# Shaping a minibinder for the sheet face of THEM4

An exposed β-sheet poses an awkward chemical problem: its nonpolar side chains lie among charged and polar ones, and a binder must cover the former while leaving the latter with water or a suitable partner. Here the sheet belongs to the acyl-coenzyme A thioesterase THEM4, and the binder is a helical protein of 86 residues.

Target sequence: MLSKDSREIFQDYMPNNICFGCGKNTKNGLHIKSYWVDNFSECVWTPKNIHQGWPGIMNGGIIATIIDCHVMGTSMAYAYKHENRPLGSLPEYKYATGSMKIKYLKPTPNQTVLLRAKVLSYSEKKVYISCKVISKKTVTAIGEVIAFRVYDSSKKEKNLFQV

Starting binder: QRKLTPLDKRILRELEEYVEKNAGKMSRDDAAFEFIEENQKKFAPLNAEELAAAGEEPDEPMSIVEFAQRVHDALEIVKEERRRRQ

The two are predicted to dock like this:
Amino acid sequence: MLSKDSREIFQDYMPNNICFGCGKNTKNGLHIKSYWVDNFSECVWTPKNIHQGWPGIMNGGIIATIIDCHVMGTSMAYAYKHENRPLGSLPEYKYATGSMKIKYLKPTPNQTVLLRAKVLSYSEKKVYISCKVISKKTVTAIGEVIAFRVYDSSKKEKNLFQV
Amino acid sequence: QRKLTPLDKRILRELEEYVEKNAGKMSRDDAAFEFIEENQKKFAPLNAEELAAAGEEPDEPMSIVEFAQRVHDALEIVKEERRRRQ
């Protein structure tokens, strides 16, 4: 049984995140919320009318955004879980998308979707992740994502974004 | 109902050999990651041959994420089979 009071939301542990897709407090953002369900991470998200592409159909870029943000949150959360550390503990890790390939299998109706992601393989630097976008009971899109650890608060000299 | 193909069985056999060779040097998870990194290019043409034999025409070589997915799925099939036998 999962209730809102018992689930740890990954995005609650991303301080100062201003992302349009997953920033907890970003005005007019999508505010996705991700959590563990067994061996998967899940995100249930409900669009507004402005998120349409074709009438009644979710915009493909919105789909890409929620996949990207859900998978990055999953990468962070998995790193903590792999190290047997609670979310929010030190050292702090941040992830960035290295690549993302999306297969748009069917039109996604502009209504509530479930994103379900799996970590396929993991190392200290890279995470390989798949994500399904599910409208009701139909998989409408699949993301194949490579995420990179780009920040580690225990390291002062060699963070990826020094370039 | 998914079943292991001959290529899946080869992949899993080579993965297990790699894991055994590196036992004590790294975890099984780390060894699996390295196996995927080191062997994607080896298995990409074999994956294409398997698809061609099934009458499919690959648009692009198998990506590393696709190989990771194939390894992950093959391992899950083995885990399910072991569960049923026990």

However plausible, all structures and binding effects here are computed predictions, not measurements. Each round makes substitutions in the parent, the best binder so far, and is judged against it. Only improvements are carried forward.

## Helices 2 and 3 against the sheet

Binder Asp29 grazes target His82, while Phe33, also in helix 2, rests on a target patch of Ser121, Tyr122, Ser123, Lys126 and Tyr128. Would D29L+F33L be an upgrade for binding?

No, it is a large predicted downgrade. The variant cannot be placed reliably on the target, and the effects of losing the charge and the ring cannot be separated.

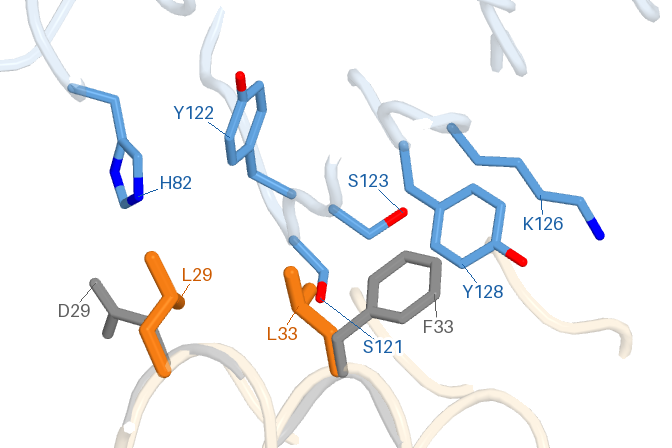
D29L+F33L overlaid on the parent's pose, with old side chains gray, new ones orange, and target residues including His82, Tyr122 and Tyr128 blue. The close-ups each come from a single predicted structure, whose polar contacts are dashed; only those that persist from model to model count as bonds in the text.

Binder Phe33 covers that patch, and Val65 in helix 3 meets target Glu144 and Ile146. What is the binding outcome of F33R+V65M?

A steep reduction is predicted, with no dependable binding geometry. Arginine might be repelled by target Lys126, though the methionine could also contribute.

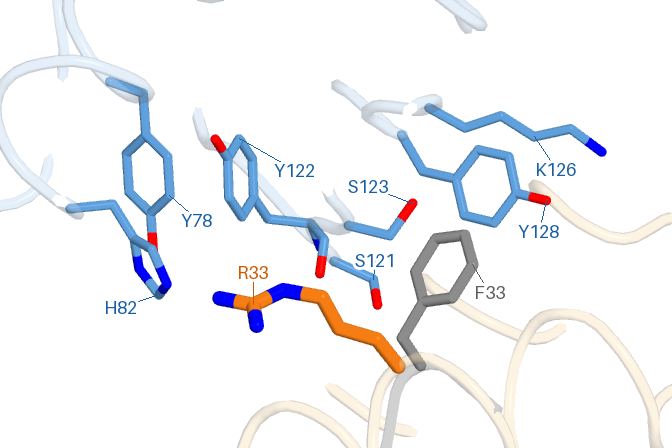
F33R overlaid on the parent's pose, near target Tyr122, Lys126 and Tyr128.

Binder Asp30 brushes target Tyr122, and Val65 lies against target Glu144 and Ile146. Does D30L+V65F make the binder stick better?

No, predicted binding is much worse. No clear arrangement emerges to show which hydrophobic replacement is responsible.

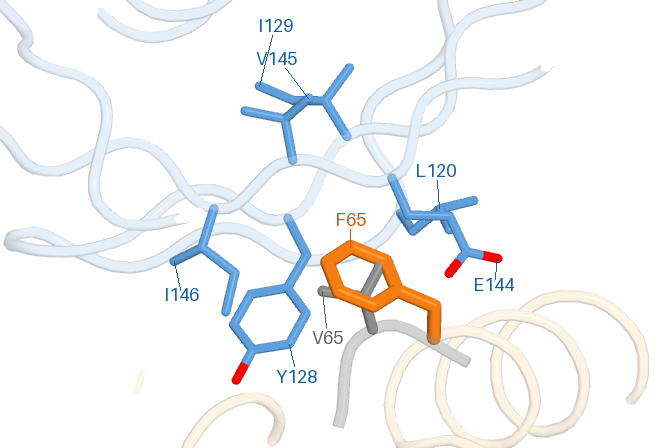
V65F with target Leu120, Tyr128, Glu144 and Ile146.

Binder Asp73, in helix 3, has no lasting contact with the target. How would binding shift with D73Q?

It is expected to weaken, and the binder's placement becomes uncertain. The parent's contacts do not explain this, although the acid may attract target Lys118 from a distance.

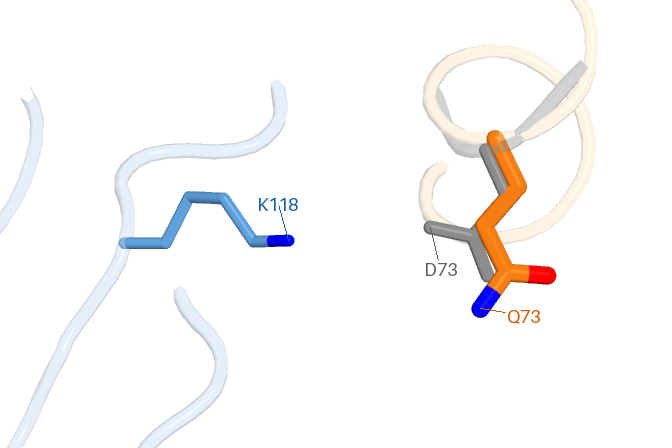
D73Q beside target Lys118.

Binder Gln69, in helix 3, leans on target Leu120 and hydrogen-bonds to target Ser130. Suppose Q69I is swapped in: is that an upgrade?

No, it is a computed downgrade, without a trustworthy pose. Isoleucine cannot make that hydrogen bond, suggesting that this position benefits from a suitable polar tip.

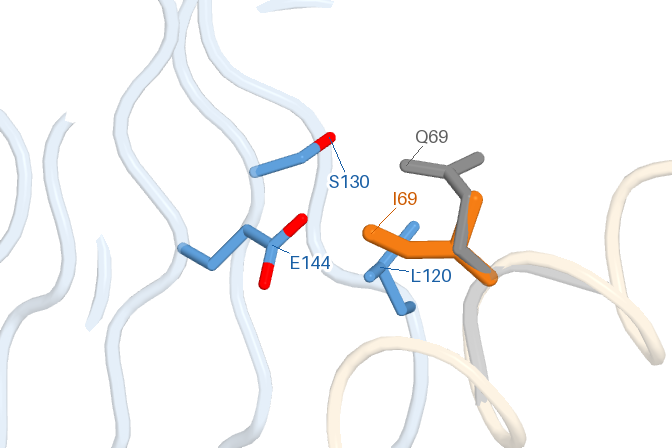
Q69I superimposed on the parent's pose, with target Leu120, Ser130 and Glu144.

The ring of binder Phe33 covers the patch around target Tyr122 and Tyr128. What does F33M do to binding?

It brings a predicted improvement, and this variant becomes the parent. Met33 touches the same target residues, while binder Asp29 gains a hydrogen bond to target His82. A flexible nonpolar chain may let helix 2 settle more comfortably than the rigid ring does.

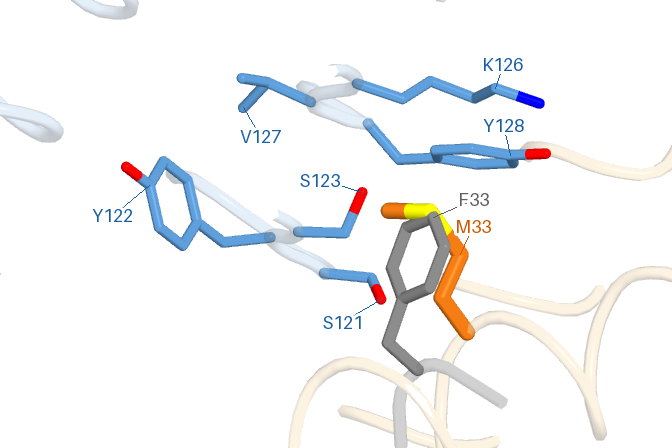
F33M among target Ser121, Tyr122, Ser123, Lys126 and Tyr128.

## Around target Tyr128

Binder Ile36, in helix 2, only skims target Ser121 and Tyr128. Does I36Y give a better grip?

No, modelled binding is worse. Tyr36 does press against both residues, so added contact is no guarantee of benefit. Its bulk may disturb the neighbouring fit.

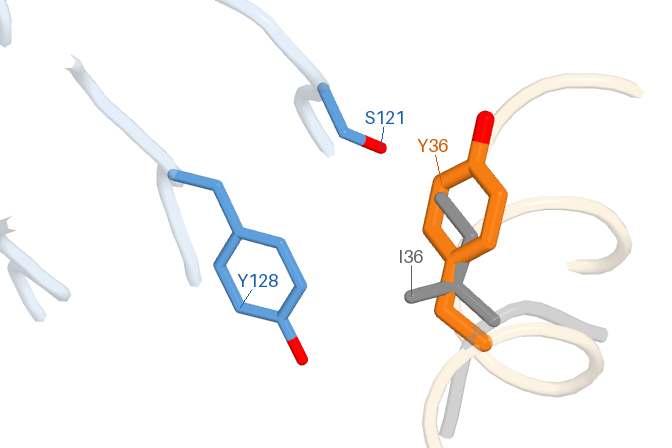
I36Y with target Ser121 and Tyr128.

Binder Ser63, in a loop, hydrogen-bonds to target Glu144, and Ile64 in helix 3 sits against target Tyr128. How would binding respond to S63N+I64M?

It would likely weaken, by prediction. Asn63 and Met64 keep those same interactions, so the contacts leave the loss unexplained.

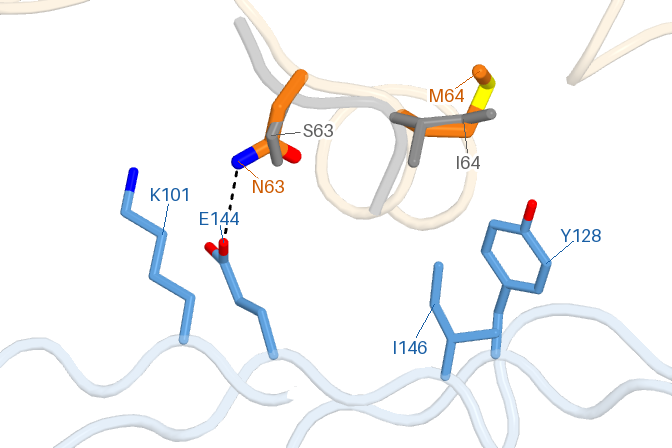
S63N+I64M near target Lys101, Tyr128, Glu144 and Ile146.

Binder Met33 occupies the patch around target Tyr122. One turn along, Glu37 forms a salt bridge with target Lys126 and a hydrogen bond with target Tyr128. Would M33Y+E37N be an upgrade?

No, the predicted downgrade is severe, leaving no convincing complex. Asparagine is shorter than glutamate and cannot form the salt bridge, while tyrosine restores a bulky ring. Either could be costly.

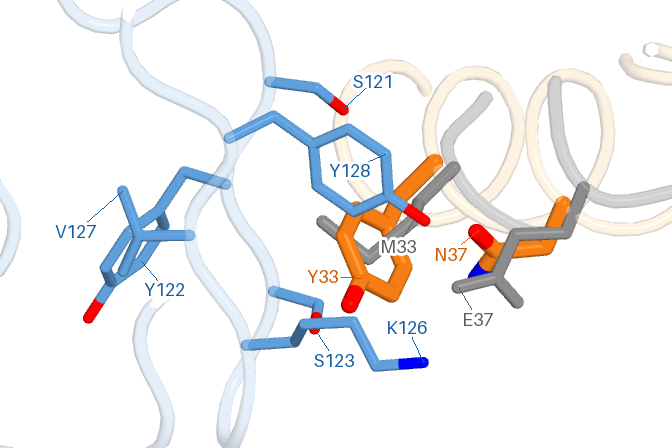
M33Y+E37N laid over the parent's pose, with target Tyr122, Lys126 and Tyr128.

## The polar rim

Binder Asp29 hydrogen-bonds to target His82, while Gln69 contacts target Leu120 and Ser130. What is the outcome of D29L+Q69R?

Computed binding falls sharply, and the pose is unresolved. Leucine cannot keep the bond to His82, and arginine may be unwelcome near target Lys118, but neither effect is isolated.

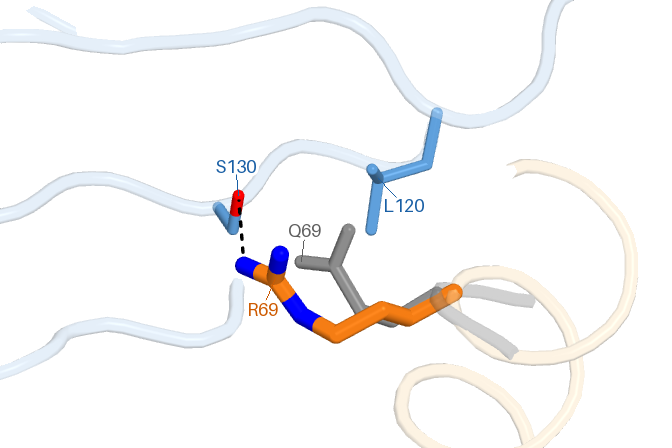
Q69R with target Leu120 and Ser130.

The parent's Asp29 has target His82 as its hydrogen-bond partner. Does D29W alone make the binder stick better?

No, it makes predicted binding far worse. There is no reliable structure to inspect, but the result suggests that a small polar acid suits this spot better than a large hydrophobic group.

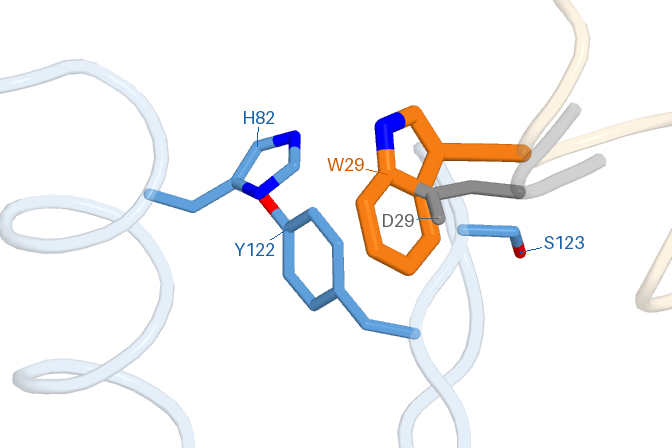
D29W beside target His82, Tyr122 and Ser123.

Binder Asp29 bonds to target His82, and His72 in helix 3 lies on target Lys118 and Leu120. How would binding shift with D29I+H72S?

It is expected to weaken greatly, with no settled placement. Losing a hydrogen bond on one helix and a packing ring on the other may loosen both.

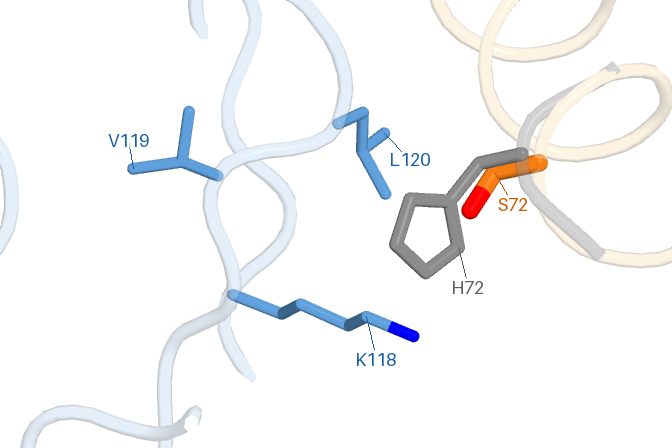
H72S with target Lys118, Val119 and Leu120.

Glu60, in a binder loop, forms a salt bridge with target Lys101. Suppose the binder takes on E60R: is that an upgrade?

No, it is a modelled downgrade. Arg60 sits close to target Lys101 and Lys103, so attraction probably gives way to repulsion.

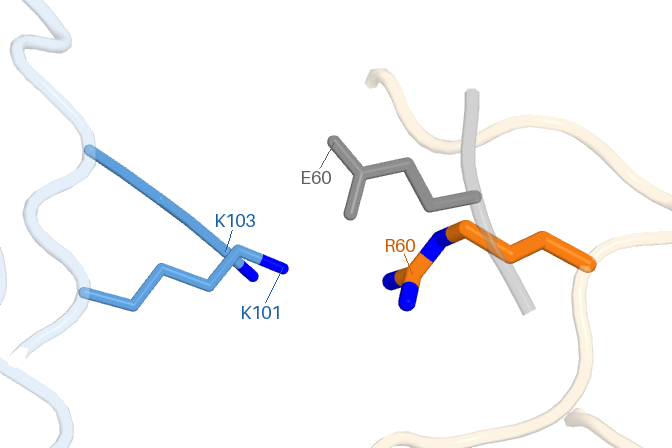
E60R near target Lys101 and Lys103, with the parent overlaid on the variant's pose.

## Across the strands and their connecting loop

Binder Met33 lies on the patch around target Tyr122, and Val65 touches target Glu144 and Ile146. What is the binding outcome of M33L+V65H?

An improvement is predicted, and both substitutions enter the parent. Leu33 keeps the same partners. His65 retains valine's contacts, extends to target Leu120, Tyr128 and Val145, and hydrogen-bonds to the Val145 backbone. Elsewhere, binder Glu37 gains packing against target Tyr128 as Ala68 loses it, and binder Gln69 loses its bond to target Ser130. A ring that both packs and hydrogen-bonds plausibly suits this mixed surface, though histidine is not tested alone.

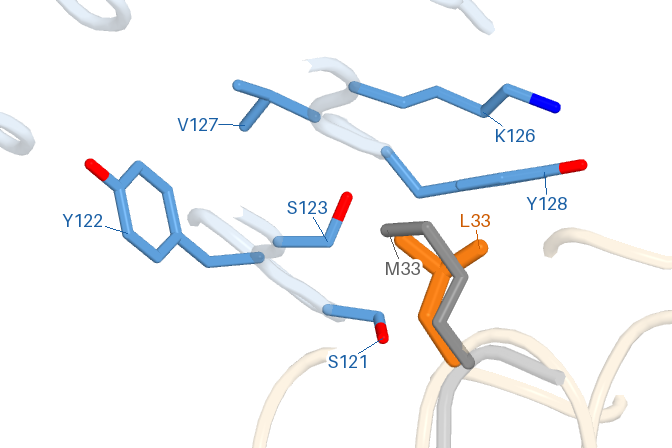
M33L among target Ser121, Tyr122, Lys126 and Tyr128.

Binder Asp30 now hydrogen-bonds to the backbone of target Glu124, despite their like charges, and Ile36 lightly touches target Ser121. Does D30N+I36Q improve the hold?

No, computed binding is much worse, and no firm pose remains. Any relief from repulsion is apparently outweighed, perhaps by an altered backbone bond or the loss of isoleucine's nonpolar bulk.

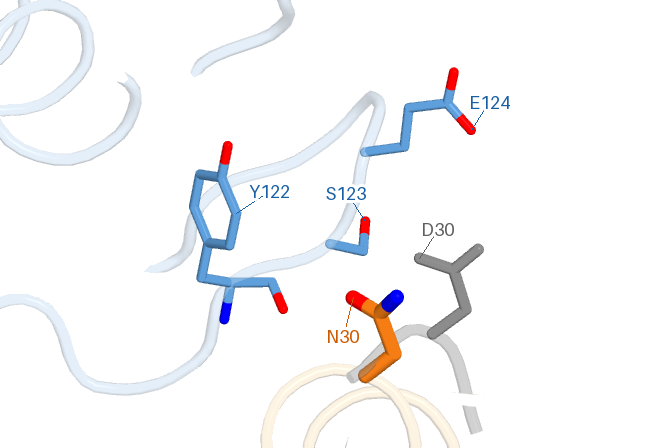
D30N overlaid on the parent's pose, by target Tyr122, Ser123 and Glu124.

Binder Leu33 covers the patch around target Tyr122, and Gln69 rests on target Leu120. How would binding shift with L33M+Q69E?

It is predicted to strengthen, and both substitutions are kept. Met33 covers the same patch, while Glu69 stays on Leu120 and adds a salt bridge to target Lys118. Gaining a complementary charge with little change of shape is a plausible benefit, but methionine may share the credit.

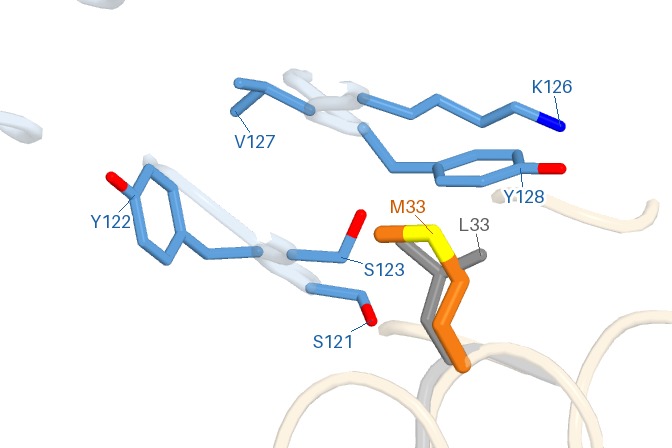
L33M with target Ser121, Tyr122, Ser123, Lys126 and Tyr128.

## The whole interface

The best design carries F33M+V65H+Q69E. Its predicted binding is far better than that of the starting binder, and its interface is modelled with confidence.

Final binder: QRKLTPLDKRILRELEEYVEKNAGKMSRDDAAMEFIEENQKKFAPLNAEELAAAGEEPDEPMSIHEFAERVHDALEIVKEERRRRQ

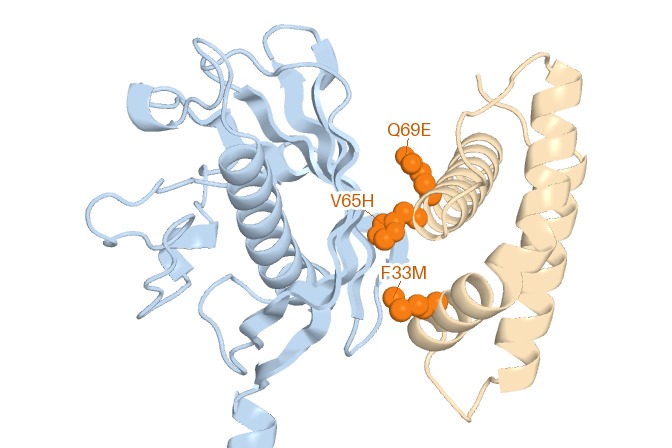
The final complex, with the target pale blue, the binder pale orange and the side chains of F33M+V65H+Q69E as orange spheres.

On binder helix 2, the predictions favor a flexible nonpolar side chain at position 33: methionine outranks phenylalanine, and leucine is accommodated alongside His65. Acids flank it, with Asp29 bonding to target His82 and Glu37 to target Lys126 and Tyr128.

On helix 3, they favor Ile64 against target Tyr128, small Ala68 against target Leu120, and the polar ring of His65 reaching across the sheet to the target's Val145 backbone. Binder His72 covers target Leu120 and Lys118, while Glu69 and Asp73 both pair with that lysine. In the preceding binder loop, Glu60 pairs with target Lys101 and Ser63 hydrogen-bonds to target Glu144.

The predictions argue against hydrophobic replacements for binder Asp29 or Gln69, tyrosine at position 36, removing acids from the rim, and placing positive charge near the target's lysines. Overall, they favor modest nonpolar packing bordered by well-placed acids and hydrogen bonds.